Mutating a helical minibinder against a limonene-1,2-epoxide hydrolase domain

The starting design was a 77-residue minibinder that laid two helices against a limonene-1,2-epoxide hydrolase domain-containing protein from Pseudomonadota.

Target sequence: MTRAPFDIIREFLDAWSTGPEPLEKAIRDLFRADTEWINMGLSKTVGPDQALAMGAKFEAAMGYAKITVETLHIAANGNVVLTERMDRLIAADGREIGAFALAGIFELDHDGKLIRWRDYTDPSAVAAIRGH

Starting binder sequence: MTPGERASREERIRFSRTMIPVAKMLLGRQKERLARLERAGGGADNLRKIRETKRKIRLSKSLIADIKATLAAVKAE

The two are predicted to dock like this:
């Protein structure tokens, strides 16, 4: 029995808060080789290897050790899951570097794998991050 | 191009244009950190910090190139 799209995406987002190795596994488990992940106006990656490489670039530029994801609202319409989240960039010492609200759209296939993920955020909130 | 498609394109351009100077500023801070570490010299801990900072600089330069490529692609639509 295939898990409900709502549960698939909620568990995926929760994995972001656990650390880099569980997150990498979650990405590789959810992504297809052709999965598109789009941060509107900022980046687009295809497949899990590009997604992980792009994450390393953002980490290096902004100086965080992990991202915690707080899901504020989540709803599913068939295989499409819509989220409102607060993502927080956390330094190695636990200090919050920055926080920003996002809306995200996840499109799943019938096997519960990710076809496309689009995130939208306010560029001003991202621009306020100072890095370390 | 519909009005909605035009607005989406304009928003993506604005996002990219906003983020390039931010990424360059962050890169600049890392270059300043590298210079301080190299002037300080020292033992194995300082050498580790230098290698780590050089890696971050390389990745940050790659990120800037990616954002510039994204902007160029959107403008060509």
């Amino acid at each position: 029995m295939t898990r409900a799209p709502f549960d698939i995406i909620r568990e995926f987002l929760d994995a972001w808060s656990t650390g880099p190795e569980p997150l990498e596994k979650a990405i590789r488990d959810l992504f297809r080789a052709d999965t598109e992940w789009i941060n509107m106006g900022l980046s687009k990656t295809v497949g899990p290897d590009q997604a992980l490489a792009m994450g390393a670039k953002f980490e290096a530029a902004m100086g965080y050790a992990k991202i915690t994801v707080e899901t504020l609202h989540i709803a599913a319409n068939g295989n499409v899951v819509l989220t409102e989240r607060m993502d927080r960039l956390i330094a190695a010492d636990g200090r919050e570097i920055g926080a920003f609200a996002l809306a995200g759209i996840f499109e799943l296939d019938h096997d519960g794998k990710l076809i496309r993920w689009r995130d939208y955020t306010d560029p001003s909130a991202v621009a306020a991050i100072r890095g370390h | 191009m519909t009005p909605g498609e035009r607005a989406s394109r304009e928003e993506r351009i604005r996002f990219s244009r906003t983020m390039i100077p931010v990424a360059k500023m962050l890169l600049g801070r890392q270059k300043e950190r590298l210079a301080r570490l190299e002037r300080a010299g020292g033992g194995a801990d300082n050498l580790r910090k230098i290698r780590e900072t050089k890696r971050k600089i390389r990745l940050s330069k790659s990120l800037i190139a990616d954002i510039k490529a994204t902007l160029a692609a959107v403008k060509a639509e």

The binder's first helix ran from the target's Met40, Gly41 and Leu42 along the target helix bearing Pro123 and Val126, as far as Arg130. Its second helix lay against the target's Met54, Lys57, Phe58, Ala60 and Ala61. All structures and effects on binding described here came from computation, not experiment. Each candidate was made from the best design so far, the incumbent, and compared with it.

The first candidate had glutamine in place of Ser16, isoleucine in place of Met19, and methionine in place of both Leu59 and Ile67. On the target, Ser16 had hydrogen-bonded to Gly41, while the others touched Leu42, Lys57, Ala60 and Val126. Following these mutations, predicted binding was greatly reduced. No reliable bound arrangement emerged, and the loss could not be assigned to any one change.

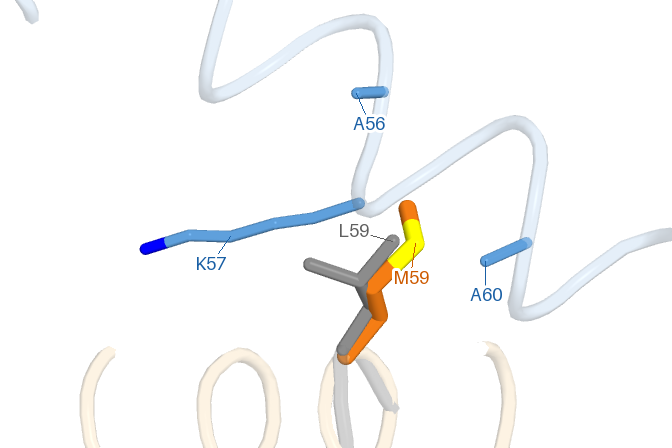
Methionine (orange) in place of Leu59 (gray), overlaid on the incumbent's pose beside target Ala56, Lys57 and Ala60 (blue). These views use one predicted model apiece and draw its polar contacts as dashes; the description keeps to bonds found in a majority of the models.

Next came glutamine in place of Phe15, phenylalanine in place of Leu26, arginine in place of Gln30 and tyrosine in place of Leu59. The original residues had contacted, among others, the target's Pro123, Arg130, Ala60 and Lys57, respectively. Carrying these mutations, the binder was severely impaired in modelled binding. Its placement became uncertain, leaving the individual effects unresolved.

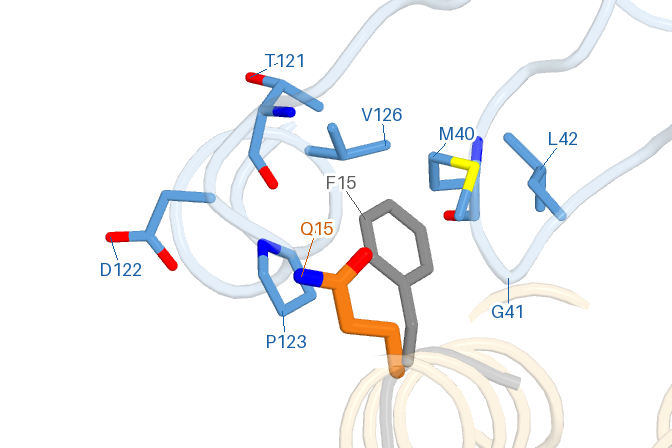
Glutamine in place of Phe15, overlaid on the incumbent's pose near target Leu42, Thr121 and Pro123.

Aspartate in place of Ser62 changed a residue that hydrogen-bonded to the target's Lys57. The prediction flagged this candidate as probably looser than the incumbent. Aspartate still touched the lysine but formed neither that bond nor a salt bridge, suggesting that an opposite charge was of little use without suitable geometry.

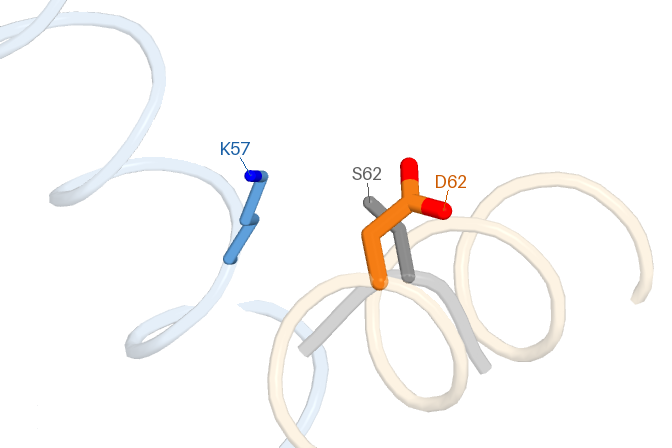
Aspartate in place of Ser62, beside target Lys57.

Tyrosine was tried in place of Arg29, which had hydrogen-bonded to the backbone of the target's Arg130. Following this mutation, the binder was expected to bind much more weakly. The model gave no dependable complex; perhaps a rigid ring was a poor substitute for a flexible, charged chain.

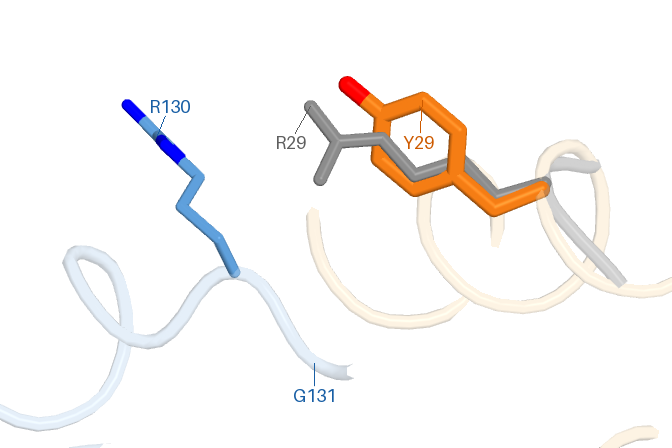
Tyrosine in place of Arg29, overlaid on the incumbent's pose near target Arg130 and Gly131.

Glutamate in place of Arg12 reversed a charge lying against the target's Met40 and Gly41. The computed effect on binding was about neutral. Glutamate kept both contacts, so charge seemed unimportant beside this uncharged loop. Elsewhere, the binder's Arg29 lost its hydrogen bond at no evident cost.

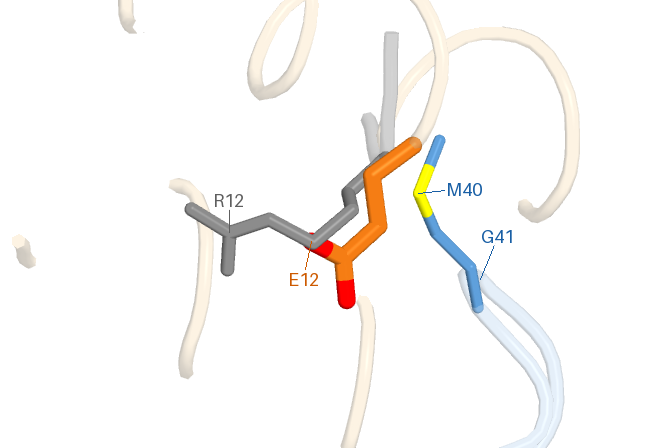
Glutamate in place of Arg12, beside target Met40 and Gly41.

Alanine in place of Arg29 trimmed the side chain that reached the target's Arg130 to a methyl group. Following this mutation, modelled binding was sharply reduced, and the binder could not be placed with confidence. The hydrogen bond alone hardly explained this, since the preceding candidate had managed without it.

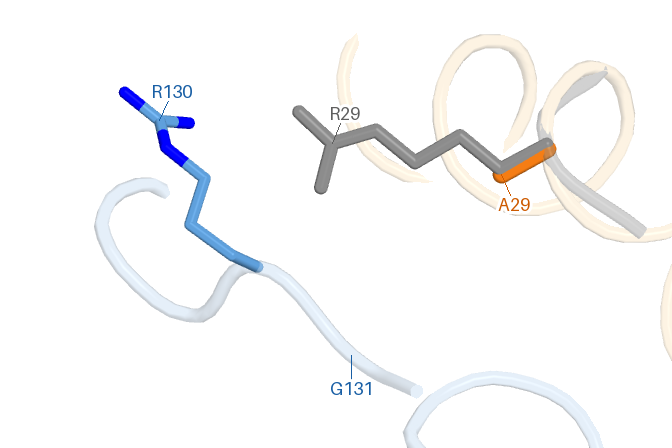
Alanine in place of Arg29, overlaid on the incumbent's pose near target Arg130 and Gly131.

Glutamine in place of Phe15 was then tested alone. The ring had rested against the target's Gly41, Leu42, Thr121 and Pro123. Carrying this mutation, the binder was impaired in predicted binding. Glutamine retained only the proline contact, and the binder's Arg29 moved its hydrogen bond to the target's Ile129. A polar amide probably covered this largely nonpolar patch less well.

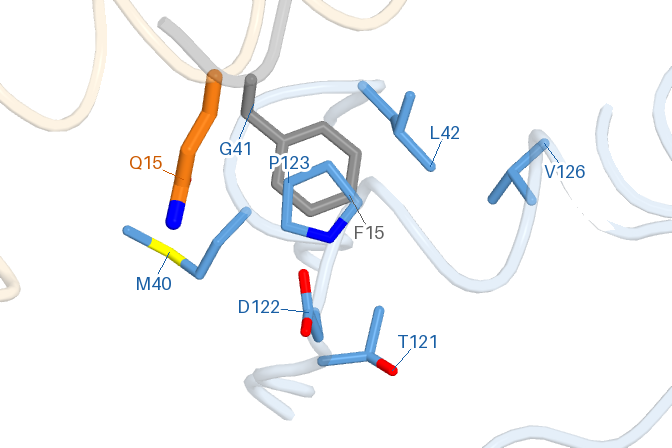
Glutamine in place of Phe15, with target Gly41, Leu42, Thr121 and Pro123.

Tryptophan in place of Leu63 enlarged a residue nestled against the target's Lys57 and Phe58. The calculation marked it as probably indistinguishable from the incumbent. Tryptophan kept both partners and added the target's Ala61, so the site apparently accepted extra hydrophobic bulk without rewarding it.

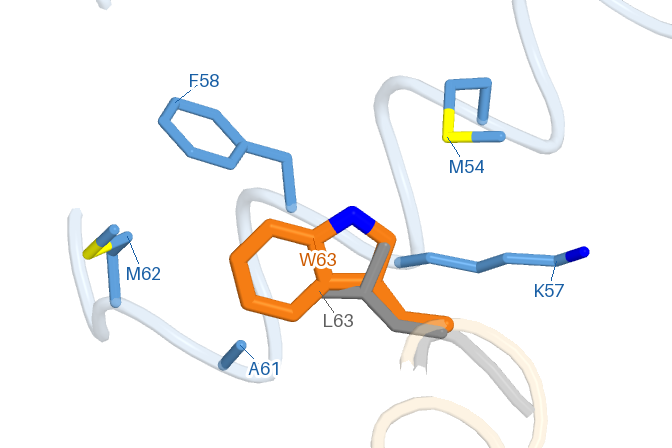
Tryptophan in place of Leu63, with target Lys57, Phe58 and Ala61.

Another candidate combined isoleucine in place of Phe15, methionine in place of Leu26, arginine in place of Lys56 and proline in place of Leu59. On the target, Phe15 had covered the patch around Pro123, Leu26 had touched Arg130, and the other two had met Ala60. Following these mutations, the binder was predicted to bind about as strongly as before.

The binder shifted, however. Ile15 met the target's Met40 and Gly41, Met26 reached the target's Met62, Val126 and Ile129, and both Arg56 and Pro59 touched the target's Ala61. These contacts may have offset those lost elsewhere and the usual cost of proline in a helix. The starting design remained the incumbent.

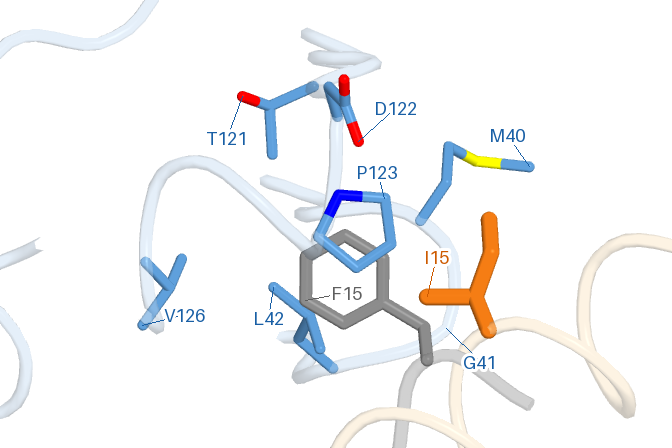
Isoleucine in place of Phe15, with target Met40, Gly41 and Pro123.

Leucine in place of Lys56 removed a charge beside the target's Ala60. The modelled effect on binding was a large reduction, with no trustworthy pose. Arginine had been tolerated here among other mutations, hinting at a preference for a long, positive side chain, though the alanine contact did not explain why.

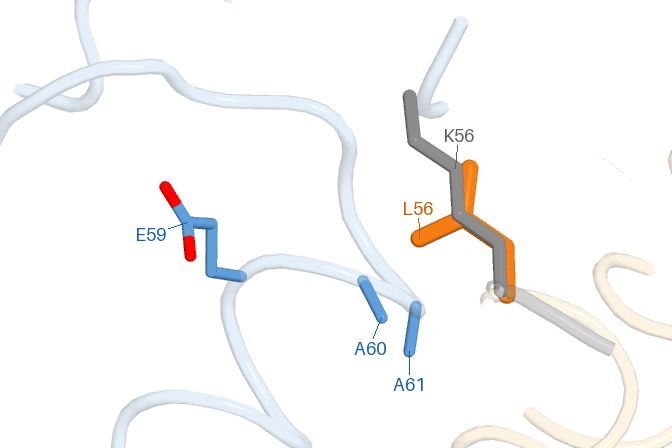
Leucine in place of Lys56, overlaid on the incumbent's pose near target Glu59, Ala60 and Ala61.

Asparagine in place of Arg29 put a short amide at the position that had bonded to the target's Arg130. Following this mutation, computed binding was greatly reduced. The binder's position was again unresolved, and polarity alone seemed insufficient here.

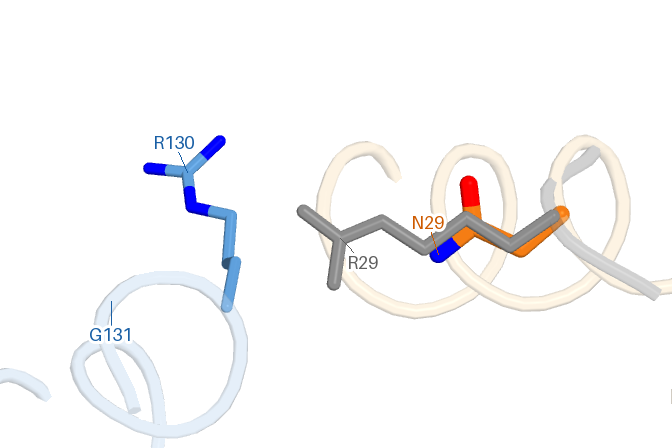
Asparagine in place of Arg29, near target Arg130 and Gly131.

Glycine was put in place of Asp66, which had touched the target's Met54 and formed a salt bridge with its Lys57. Carrying glycine, the binder was heavily impaired in predicted binding and had no well-defined placement. Removing the charge pair and loosening the helix could both have contributed.

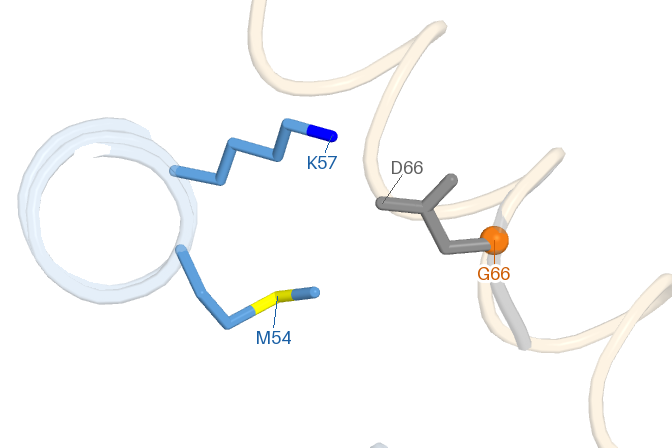
Glycine in place of Asp66, overlaid on the incumbent's pose near target Met54 and Lys57.

Aspartate in place of Leu63 introduced an acid where leucine had met the target's Lys57 and Phe58. The prediction flagged it as probably far looser than the incumbent, and yielded no reliable complex. Since leucine and tryptophan both served, the likely problem was burying a charge against the target's aromatic ring.

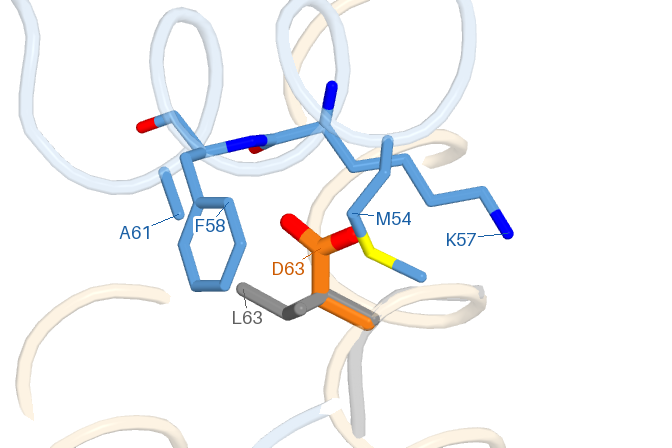
Aspartate in place of Leu63, overlaid on the incumbent's pose near target Lys57 and Phe58.

Glutamate in place of Arg29 reversed the charge facing the target's Arg130. Following this mutation, the binder was expected to bind roughly as strongly as before. A salt bridge to that arginine replaced the backbone hydrogen bond, and the binder's Phe15 also reached the target's Met40. A fairly long, charged side chain of either sign seemed acceptable, but the mutation was not kept.

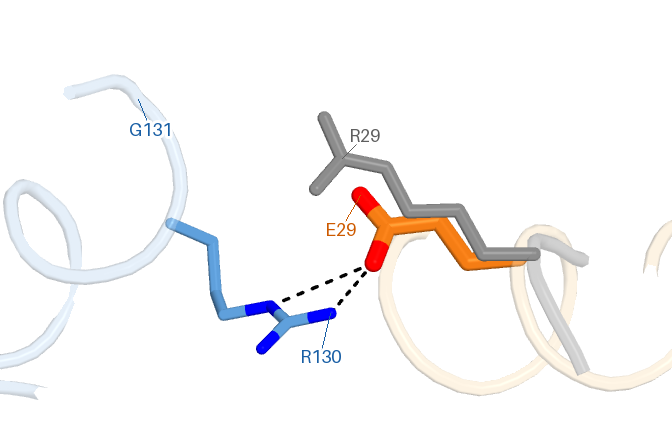
Glutamate in place of Arg29, beside target Arg130 and Gly131.

Phenylalanine was tried in place of Met19, which lay against the target's Leu42 and Val126. The predicted effect on binding was an improvement, and this candidate became the incumbent. The ring kept both contacts and reached the target's Phe58 and Met62, while the binder's Val22 gained contact with the target's Val126. The larger side chain probably filled the hydrophobic space between the target's helices more completely.

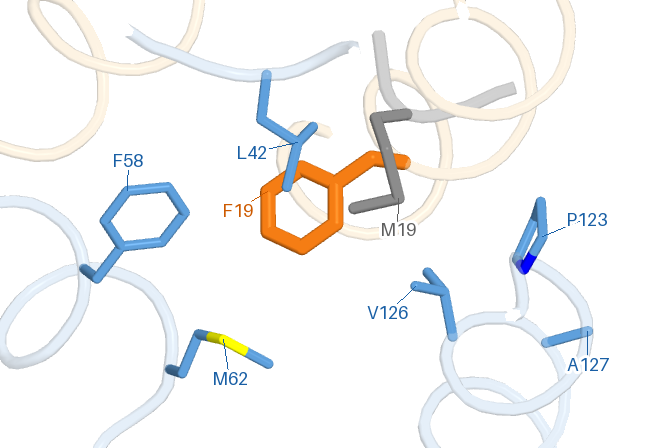
Phenylalanine in place of Met19, among target Leu42, Phe58, Met62 and Val126.

On that background came methionine in place of Phe15, whose ring now touched the target's Leu42, Thr121, Pro123 and Val126. Following this mutation, modelled binding was enhanced, and Met15 was carried forward with Phe19. Methionine lay against the target's Gly41, Leu42, Thr121 and Pro123. The binder's Arg14, Thr18 and Val22 also gained contacts with the target's Pro123, Ala127 and Ile129, respectively. A flexible chain that, unlike glutamine, remained nonpolar may have let the helix settle more snugly.

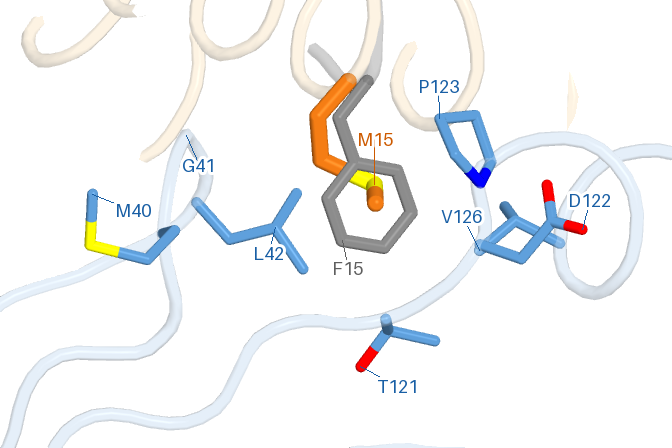
Methionine in place of Phe15, with target Gly41, Leu42, Thr121 and Pro123.

The next candidate had tyrosine in place of Glu11, glutamine in place of Arg12, valine in place of Ile67 and leucine in place of Lys75. Arg12 had touched the target's Met40 and Gly41, and Ile67 its Leu42; the other two had no consistent partner. Carrying these mutations, the binder was improved in computed binding and became the incumbent.

Tyr11 lay against the target's Met40, Tyr120 and Pro123 and hydrogen-bonded to the backbone of its Thr121. Gln12 and Val67 kept their predecessors' contacts, Leu75 stayed out of the interface, and the binder's Thr18 lost touch with the target's Pro123. Tyrosine, offering both a ring and a hydroxyl, was a plausible contributor, but no candidate isolated its effect.

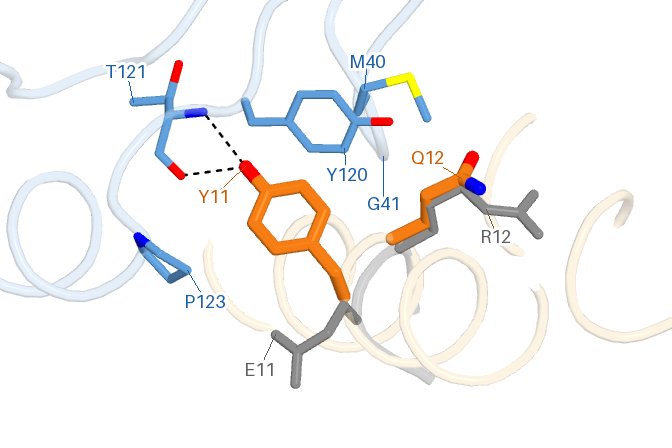
Tyrosine in place of Glu11 and glutamine in place of Arg12, with target Met40, Gly41, Tyr120, Thr121 and Pro123.

Asparagine in place of Gln12 was then combined with glutamine in place of Ser16, isoleucine in place of Asp66 and lysine in place of Val67. Asp66 had paired with the target's Lys57, and the others had lined the target's stretch from Met40 to Leu42. The calculation marked this candidate as probably much looser than the incumbent. Without a credible pose the cause stayed uncertain, although the salt bridge was no longer possible and a charge had replaced a nonpolar contact.

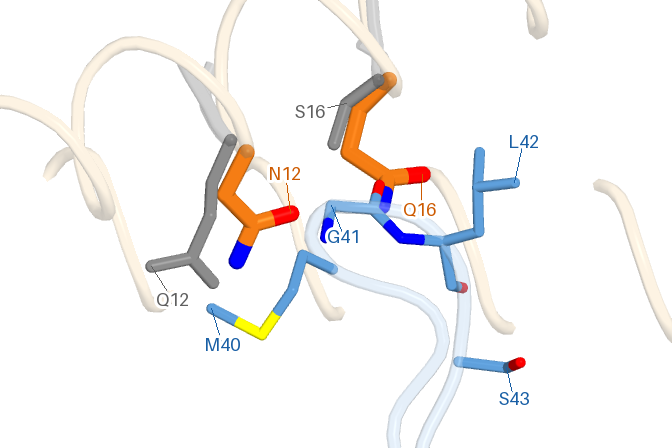
Asparagine in place of Gln12 and glutamine in place of Ser16, overlaid on the incumbent's pose near target Met40, Gly41, Leu42 and Ser43.

Another candidate had isoleucine in place of Tyr11, leucine in place of Gln12, tryptophan in place of Gln30 and phenylalanine in place of Asp66. Tyr11 and Gln30 had bonded to the target backbone at Thr121 and Ala60, Gln12 had touched the target's Met40 and Gly41, and Asp66 had paired with its Lys57. Following these mutations, the binder was predicted to bind far more weakly. No convincing complex was found, possibly because several polar interactions were removed together.

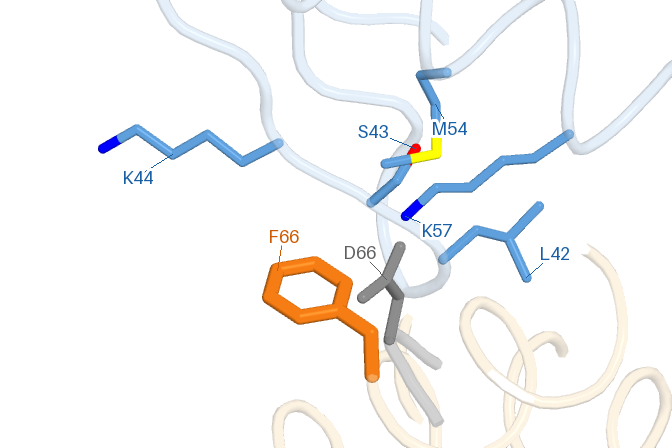
Phenylalanine in place of Asp66, overlaid on the incumbent's pose near target Leu42, Met54 and Lys57.

The best design overall therefore carried Tyr11, Gln12, Met15, Phe19, Val67 and Leu75. It was predicted to bind far better than the starting design, with a confidently modelled interface.

Final binder sequence: MTPGERASREYQIRMSRTFIPVAKMLLGRQKERLARLERAGGGADNLRKIRETKRKIRLSKSLIADVKATLAAVLAE

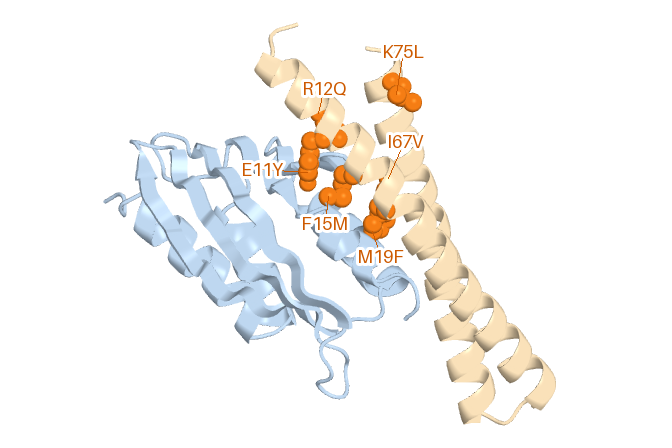
The final complex, with the target pale blue, the binder pale orange and side chains that differ from the start as orange spheres.

Taken together, the predictions favored nonpolar coverage of the target's Leu42, Phe58, Pro123 and Val126. On the binder, that meant phenylalanine at position 19, methionine at 15 and a hydrophobic residue at 63, where leucine sufficed. Tyrosine at 11 extended the interface to the target's Tyr120, though it was favored only as part of a group. Around this core, the preferred designs kept Ser62 and Asp66 engaged with the target's Lys57, and Ser16 and Gln30 bonded to the target backbone at Gly41 and Ala60; those last two binder positions were never varied alone.

The predictions tolerated either charge at binder position 12 and favored arginine or glutamate at 29, even though Arg29 had no steady contact in the final complex. They argued against glutamine at 15, leucine at 56, aspartate at 62 or 63, glycine at 66, and tyrosine, alanine or asparagine at 29.